Client: How does a small helical binder hold on to a site where positive and negative charges lie side by side, with only a few nonpolar side chains among them? The target is a bacterial glyoxalase-like domain-containing protein.

Target: MVARGGKHNLTTRIDHFMYAVASLDEGMEWAADTFGVPAAYGGEHIGLGTRNALLSLGSAYLEIIAPDPAQSLEGNAGSQFADLTSGGMVTWAAEGDLRAIARTLETTGMSTEGPHRTQRKTQSGDLLVWDLLFPIGNPHSGRLPFFIDWLECTNPKDTNPVGGEFRALTITTPDADDLTGVLRSVDLDIAVSAGPPALSVAIDSHRGEVLLTSTDETSDMQFGGIH

Starting minibinder: MTAMEQRNELYDKAQDTIFDYQDAIDEANEDDAKELEAKKKELKKLIKKKLNESDDEEIEELYDEIKEIFQEFQDELDEKVEEMKQ

Predicted starting complex, target first:
Amino acid sequence: MVARGGKHNLTTRIDHFMYAVASLDEGMEWAADTFGVPAAYGGEHIGLGTRNALLSLGSAYLEIIAPDPAQSLEGNAGSQFADLTSGGMVTWAAEGDLRAIARTLETTGMSTEGPHRTQRKTQSGDLLVWDLLFPIGNPHSGRLPFFIDWLECTNPKDTNPVGGEFRALTITTPDADDLTGVLRSVDLDIAVSAGPPALSVAIDSHRGEVLLTSTDETSDMQFGGIH
Amino acid sequence: MTAMEQRNELYDKAQDTIFDYQDAIDEANEDDAKELEAKKKELKKLIKKKLNESDDEEIEELYDEIKEIFQEFQDELDEKVEEMKQ
């Protein structure tokens, strides 16, 4: 365990969960029915072929992501989601000090892509700006998170409708000791066990317990390289 | 330059200065770290006010002024870091 170089800057925490659907309209109806609170439209990811809707879970938030029919979907994330037969968890994100995280991951032998600065305007016209960092070449697909820094922006968990309270993130993966080790190196203590690939999020909603899981279609999707 | 390009340039530079402040804070004694933290917080407030919460017309009108203000933060930091090496 060698996280000494980042110990006063590695305050990493779960930021959000990415749940993919083939149709955002249907996904937003599903969310309103499931959580009892409608998600708010977020925006488009130009060049990635996707758009999203957001729902706060108190200490984290849910991103419902879908193809954007106004964009070309050739060769991008939108094309992958368009083929889904059911919604499922794809990956998650953790917020932290991206320079320290990247340096730490490199000492474990893992490369990163980023930080990449991304922006959009809100409905009110304010600018949102954030940085993204992606692990490269990892064997765990979306079970290892990507990383985000909201810079000077208020976190979406505090600016979107509240649909419940996040309770637990649970991961199974074939090499659980490796994933646990990488997560601990960046100050994340997540329940990981050995088994077939799965990502599960438990939420206490207005309508009781909700469990979001990955599916056979989503459990090995790669998500990265937002440019 | 468009307002978007101006805003992006200013944001990138100011965020680099924020990161440089944090690096300096991490190596500073208690008194210097306290001073640097206050200046970092002041710059963060200016970034939000001048860049996140401004419209394109304001950016175009005030680009050179904002650029100079942000550069002053970087210059002051560079001087403080040099003093700390003594």

Consultant: Binding is judged here from computed structures, with nothing measured. Initially, the binder's first helix pairs D12 with target R117 and D23 with target R99, while its second helix meets target L127 and E152.

Client: What does Q15R do, on the first helix?

Consultant: It is expected to enhance affinity greatly. Glutamine rests against target R117 and L151 and hydrogen-bonds to E152. Arginine keeps the L151 contact and forms a salt bridge with target D131, which apparently outweighs having positive R117 nearby. Binder N8 and F19 also gain backbone hydrogen bonds, though K44 loses its salt bridge. This becomes the working design.

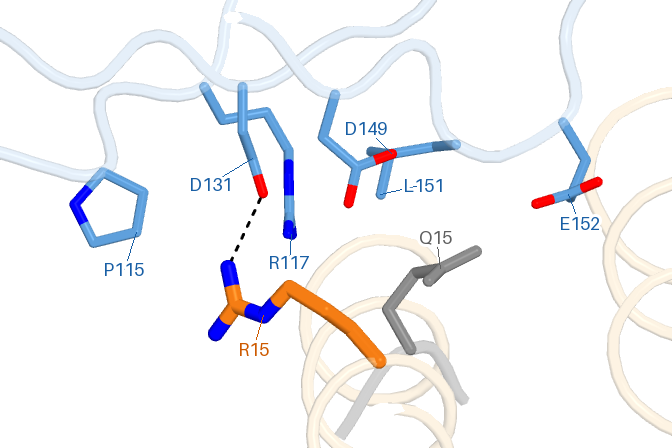
Q15R near target R117, D131 and L151, with the old side chain gray, the new one orange and target residues blue. Dashes in these pictures mark polar contacts in a single prediction; the description keeps to bonds found in a majority of the models.

Client: And N52Q, on the second helix?

Consultant: That variant is predicted to bind far more weakly. Asparagine hydrogen-bonds to the backbone of target L151 and E152. Glutamine instead touches target C153 and pairs its backbone with that of L127. The pose shifts, and binder R15 leaves target D131. The longer amide probably fits this loop poorly.

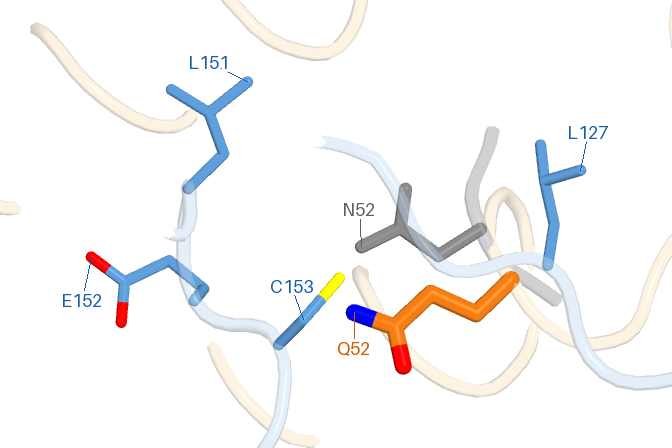
N52Q beside target L127, L151, E152 and C153.

Client: What about N52I?

Consultant: It is expected to hurt badly. Isoleucine lies against target C153, but its side chain cannot hydrogen-bond. Both replacements give up asparagine's bonds to the target loop, suggesting that polarity and length each matter.

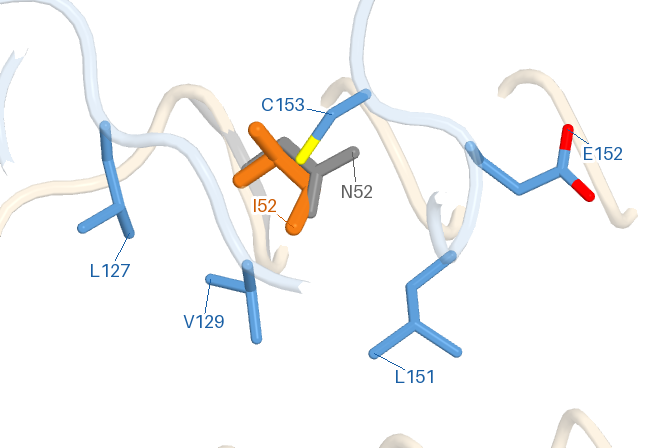
N52I beside target L151, E152 and C153.

Client: How does K44R fare on the same helix?

Consultant: It is inferior by the score. Lysine rests against target E152, and arginine adds a salt bridge there. However, binder D26 loses its hydrogen bond to the backbone of target N9, which may offset the gain.

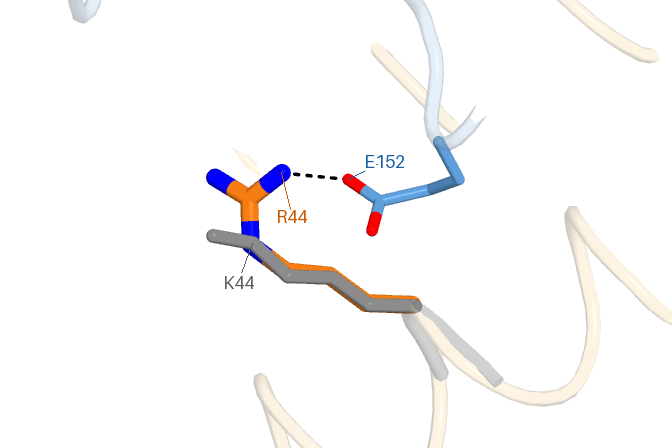
K44R next to target E152.

Client: Back on the first helix, what about D23M?

Consultant: This mutation is expected to reduce affinity sharply. Aspartate pairs with target R99 and R103, whereas neutral methionine leans on target H8. Binder D20 also loses its salt bridge to R99, although D16 gains one. The two arginines seem to favor a negative charge at position 23.

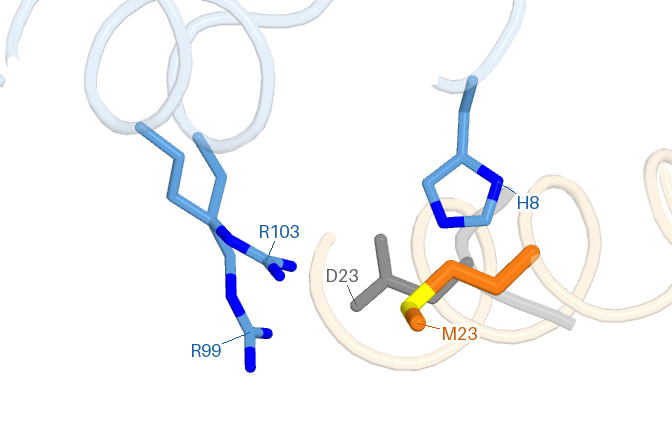
D23M among target H8, R99 and R103.

Client: What happens with E37S, on the second helix?

Consultant: By the score, it is far inferior. The glutamate has no consistent target contact, yet the serine variant cannot be placed reliably on the target. The contacts do not explain why.

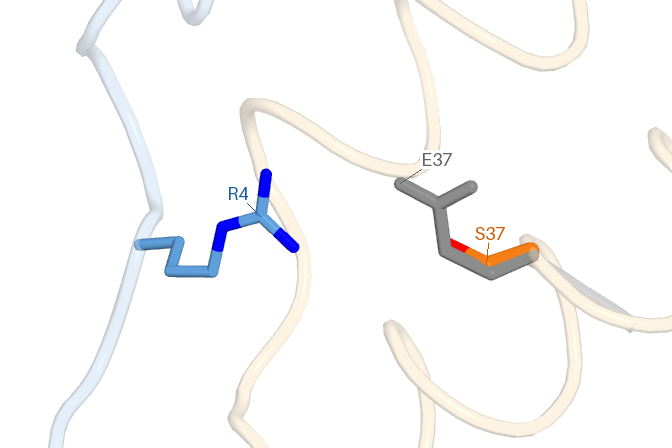
E37S near target R4, with the variant overlaid on the working design's pose.

Client: And D16Q, on the first helix?

Consultant: It is predicted to bind much more weakly. Aspartate only grazes target R99, and glutamine hydrogen-bonds to it. But binder F19 and D20 lose their bonds to R99, and D23 loses target R103. The new bond may disturb a more valuable network.

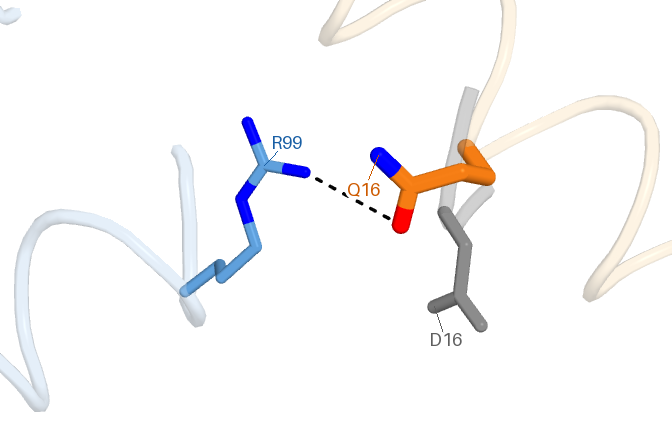
D16Q next to target R99.

Client: What does R15Y do?

Consultant: It is expected to hurt considerably. Tyrosine contacts target L151 and hydrogen-bonds to E152, but the salt bridge with D131 disappears and the pose moves. A neutral ring seems a poor substitute for that charge.

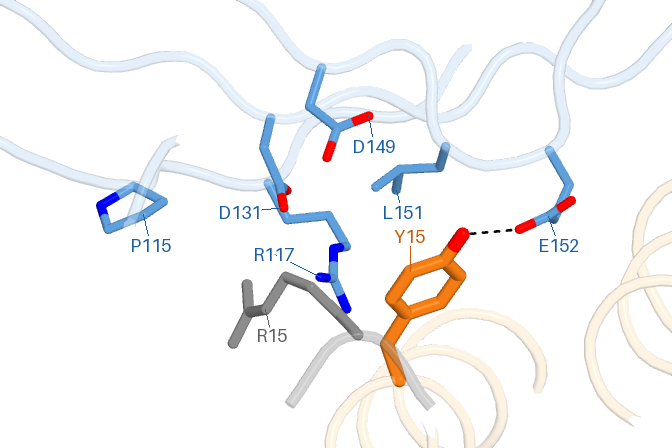
R15Y among target D131, L151 and E152.

Client: And R15K?

Consultant: Lysine is expected to reduce affinity greatly, despite keeping arginine's contacts with target D131 and L151. Elsewhere, binder F19 loses its backbone bond to target R99, and D23 its pairing with R103. Charge alone seems insufficient, and arginine's longer reach and flat, hydrogen-bonding tip may seat the helix better.

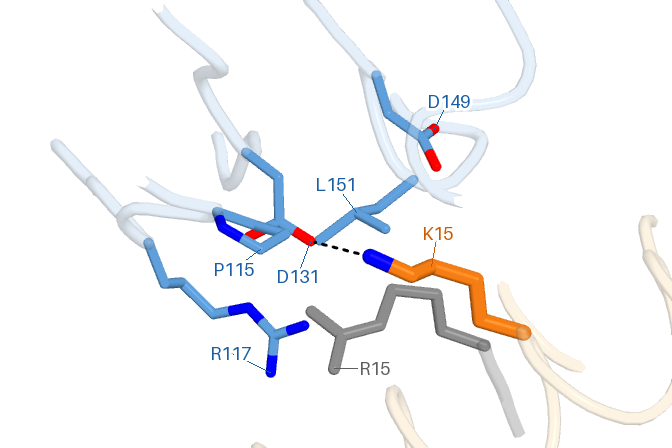
R15K among target R117, D131 and L151.

Client: One helical turn along, what about F19Y?

Consultant: This variant is predicted to bind more tightly. Tyrosine preserves phenylalanine's contacts with target D97 and R99, including the backbone bond. It adds hydrogen bonds to target D149 and the backbone of L98, so its hydroxyl appears to suit the polar groups around the ring. F19Y joins Q15R in the working design.

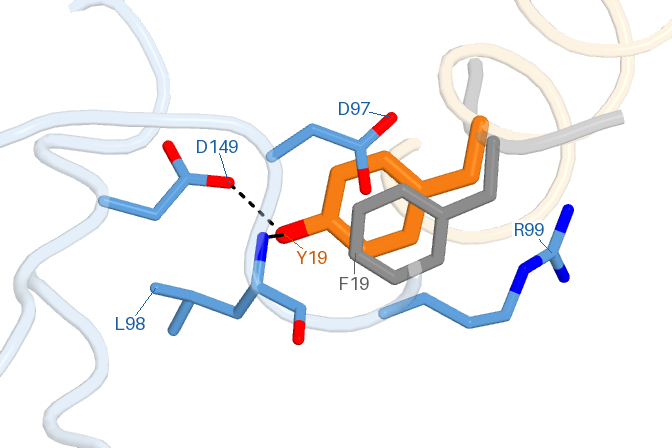
F19Y among target D97, L98, R99 and D149.

Client: What of Y21F, on the same helix?

Consultant: Predicted affinity is essentially unchanged. Neither ring makes lasting contact with the target, so this hydroxyl probably contributes little. The working design keeps Y21.

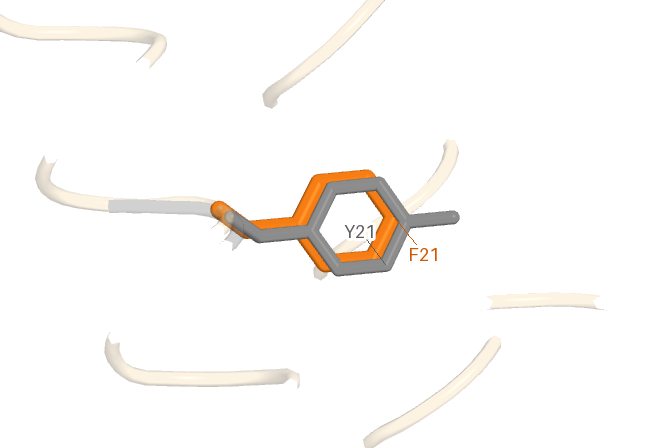
Y21F, with no target residue close enough to draw.

Client: And its neighbor, Q22N?

Consultant: That is expected to help. Glutamine merely brushes target N9 and D97, while asparagine hydrogen-bonds to D97. The shorter side chain seems to position its amide better. Q22N enters the working design.

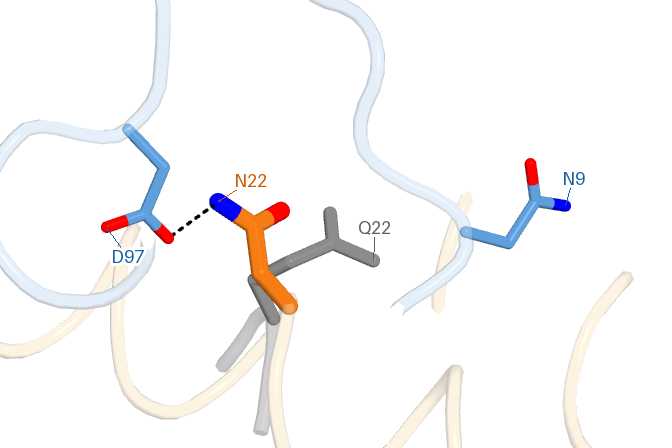
Q22N near target N9 and D97.

Client: How does R15Y fare in this background?

Consultant: It is again far inferior by the score. Tyrosine trades the salt bridge with target D131 for a hydrogen bond to E152, and binder Y19 loses its bond to target L98. New salt bridges from binder K44 and D56 apparently cannot compensate.

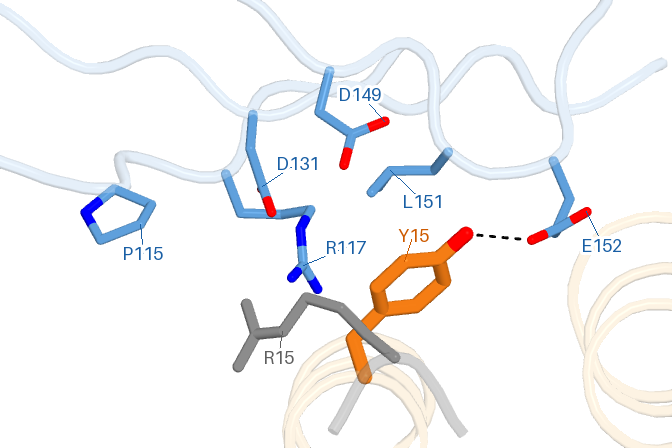
R15Y near target R117, D131, L151 and E152.

Client: What about R15V?

Consultant: The valine variant is predicted to bind far more weakly. It touches target R117 and L151 but cannot pair with D131. The binder shifts, and its N8 loses its hydrogen bonds to R117. Removing the like charge beside R117 seems not to repay the loss of arginine.

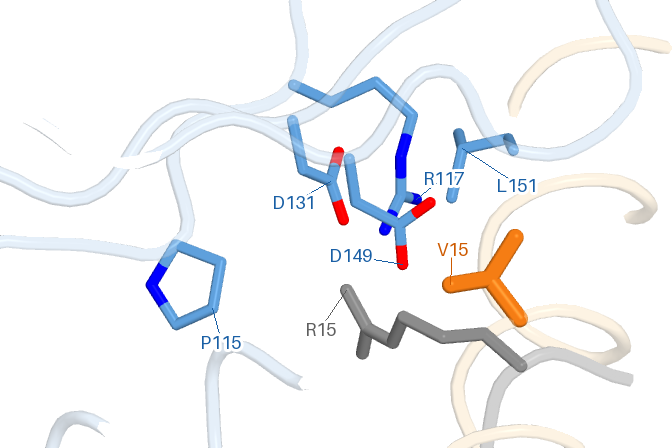
R15V among target R117, D131 and L151.

Client: Earlier in the first helix, what does Y11M do?

Consultant: It is about level by the score. Tyrosine lies against target V129 and L151, and methionine against R117 and L151, while binder N8 loses a backbone bond. Either bulky side chain may cover L151 adequately. Y11 stays.

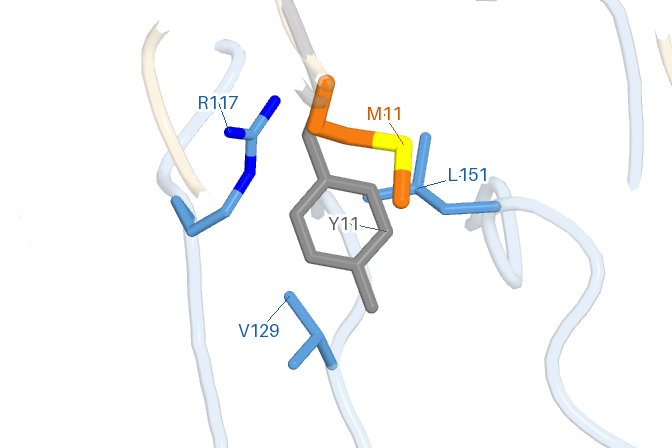
Y11M beside target R117, V129 and L151.

Client: And D12H?

Consultant: It is expected to hurt severely. Aspartate forms a salt bridge with target R117, which histidine cannot supply. That loss is a plausible cause, but the variant's placement is too uncertain to describe its contacts.

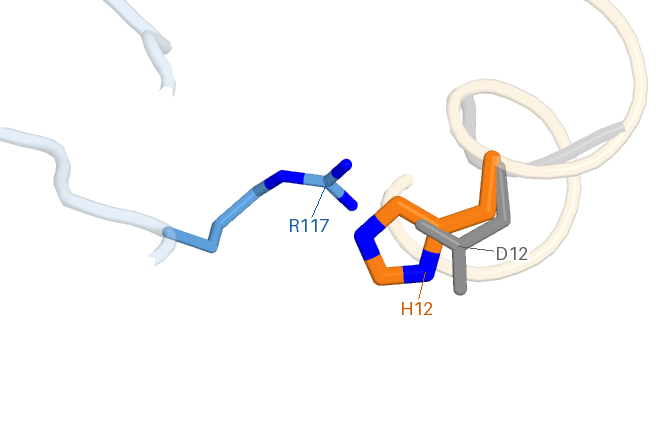
D12H near target R117, with the variant overlaid on the working design's pose.

Client: On the second helix, what about I47H?

Consultant: It is predicted to bind about equally well. Histidine rests against target E152, as isoleucine does. Binder K48 gains a hydrogen bond to target T154 while binder N8 loses one to R117, perhaps an even trade. The mutation is not kept.

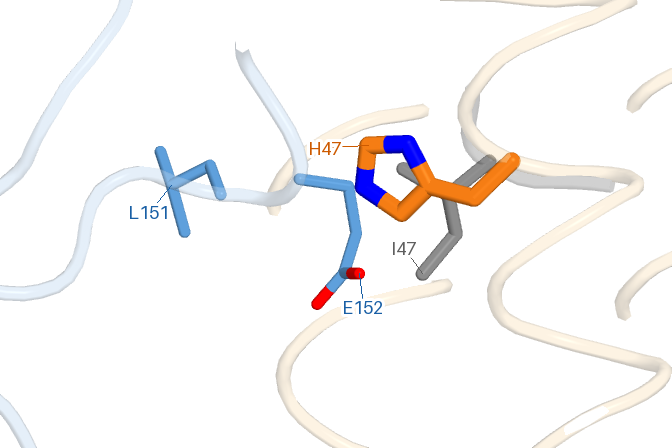
I47H beside target L151 and E152.

Client: And I47V?

Consultant: No appreciable change in affinity is expected. The smaller valine still reaches target E152, suggesting that this contact tolerates different shapes. I47 remains.

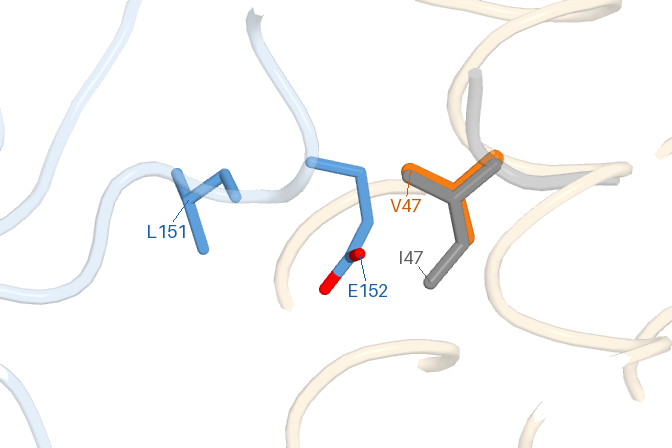
I47V beside target L151 and E152.

Client: Which design comes out best overall?

Consultant: The one carrying Q15R, F19Y and Q22N. It is predicted to bind far more tightly than the start, with a confidently modelled interface.

Its sequence: MTAMEQRNELYDKARDTIYDYNDAIDEANEDDAKELEAKKKELKKLIKKKLNESDDEEIEELYDEIKEIFQEFQDELDEKVEEMKQ

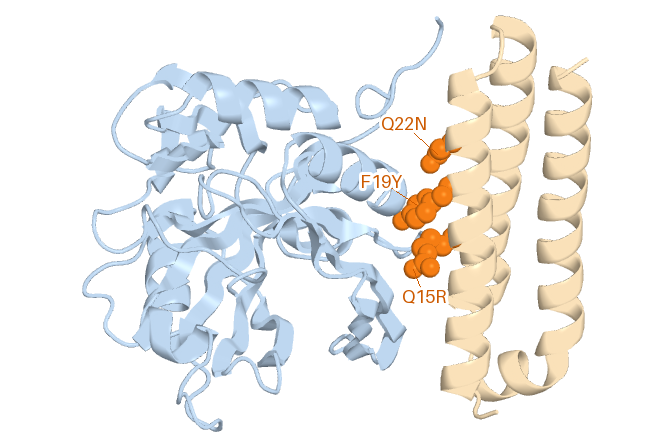
The final complex, with the target pale blue, the binder pale orange and the side chains changed by Q15R, F19Y and Q22N as orange spheres.

Client: So what does this target want from a binder?

Consultant: The predictions favor a first helix that answers the target's mixed charges: aspartate at 12 for target R117, arginine at 15 for D131, and acidic side chains at 20 for R99 and at 23 for R99 and R103. They also favor well-placed hydrogen bonds: tyrosine at 19 for target L98 and D149, asparagine at 22 for D97, and, on the second helix, asparagine at 52 for the backbone of L151 and E152.

Binder positions 11, 21 and 47 tolerate the substitutions tried. The predictions argue against replacing binder R15, even with lysine, removing the acids at 12, 16, 23 or 37, or making position 52 longer or nonpolar. They also caution against gaining one polar contact at the expense of others, as in D16Q and K44R.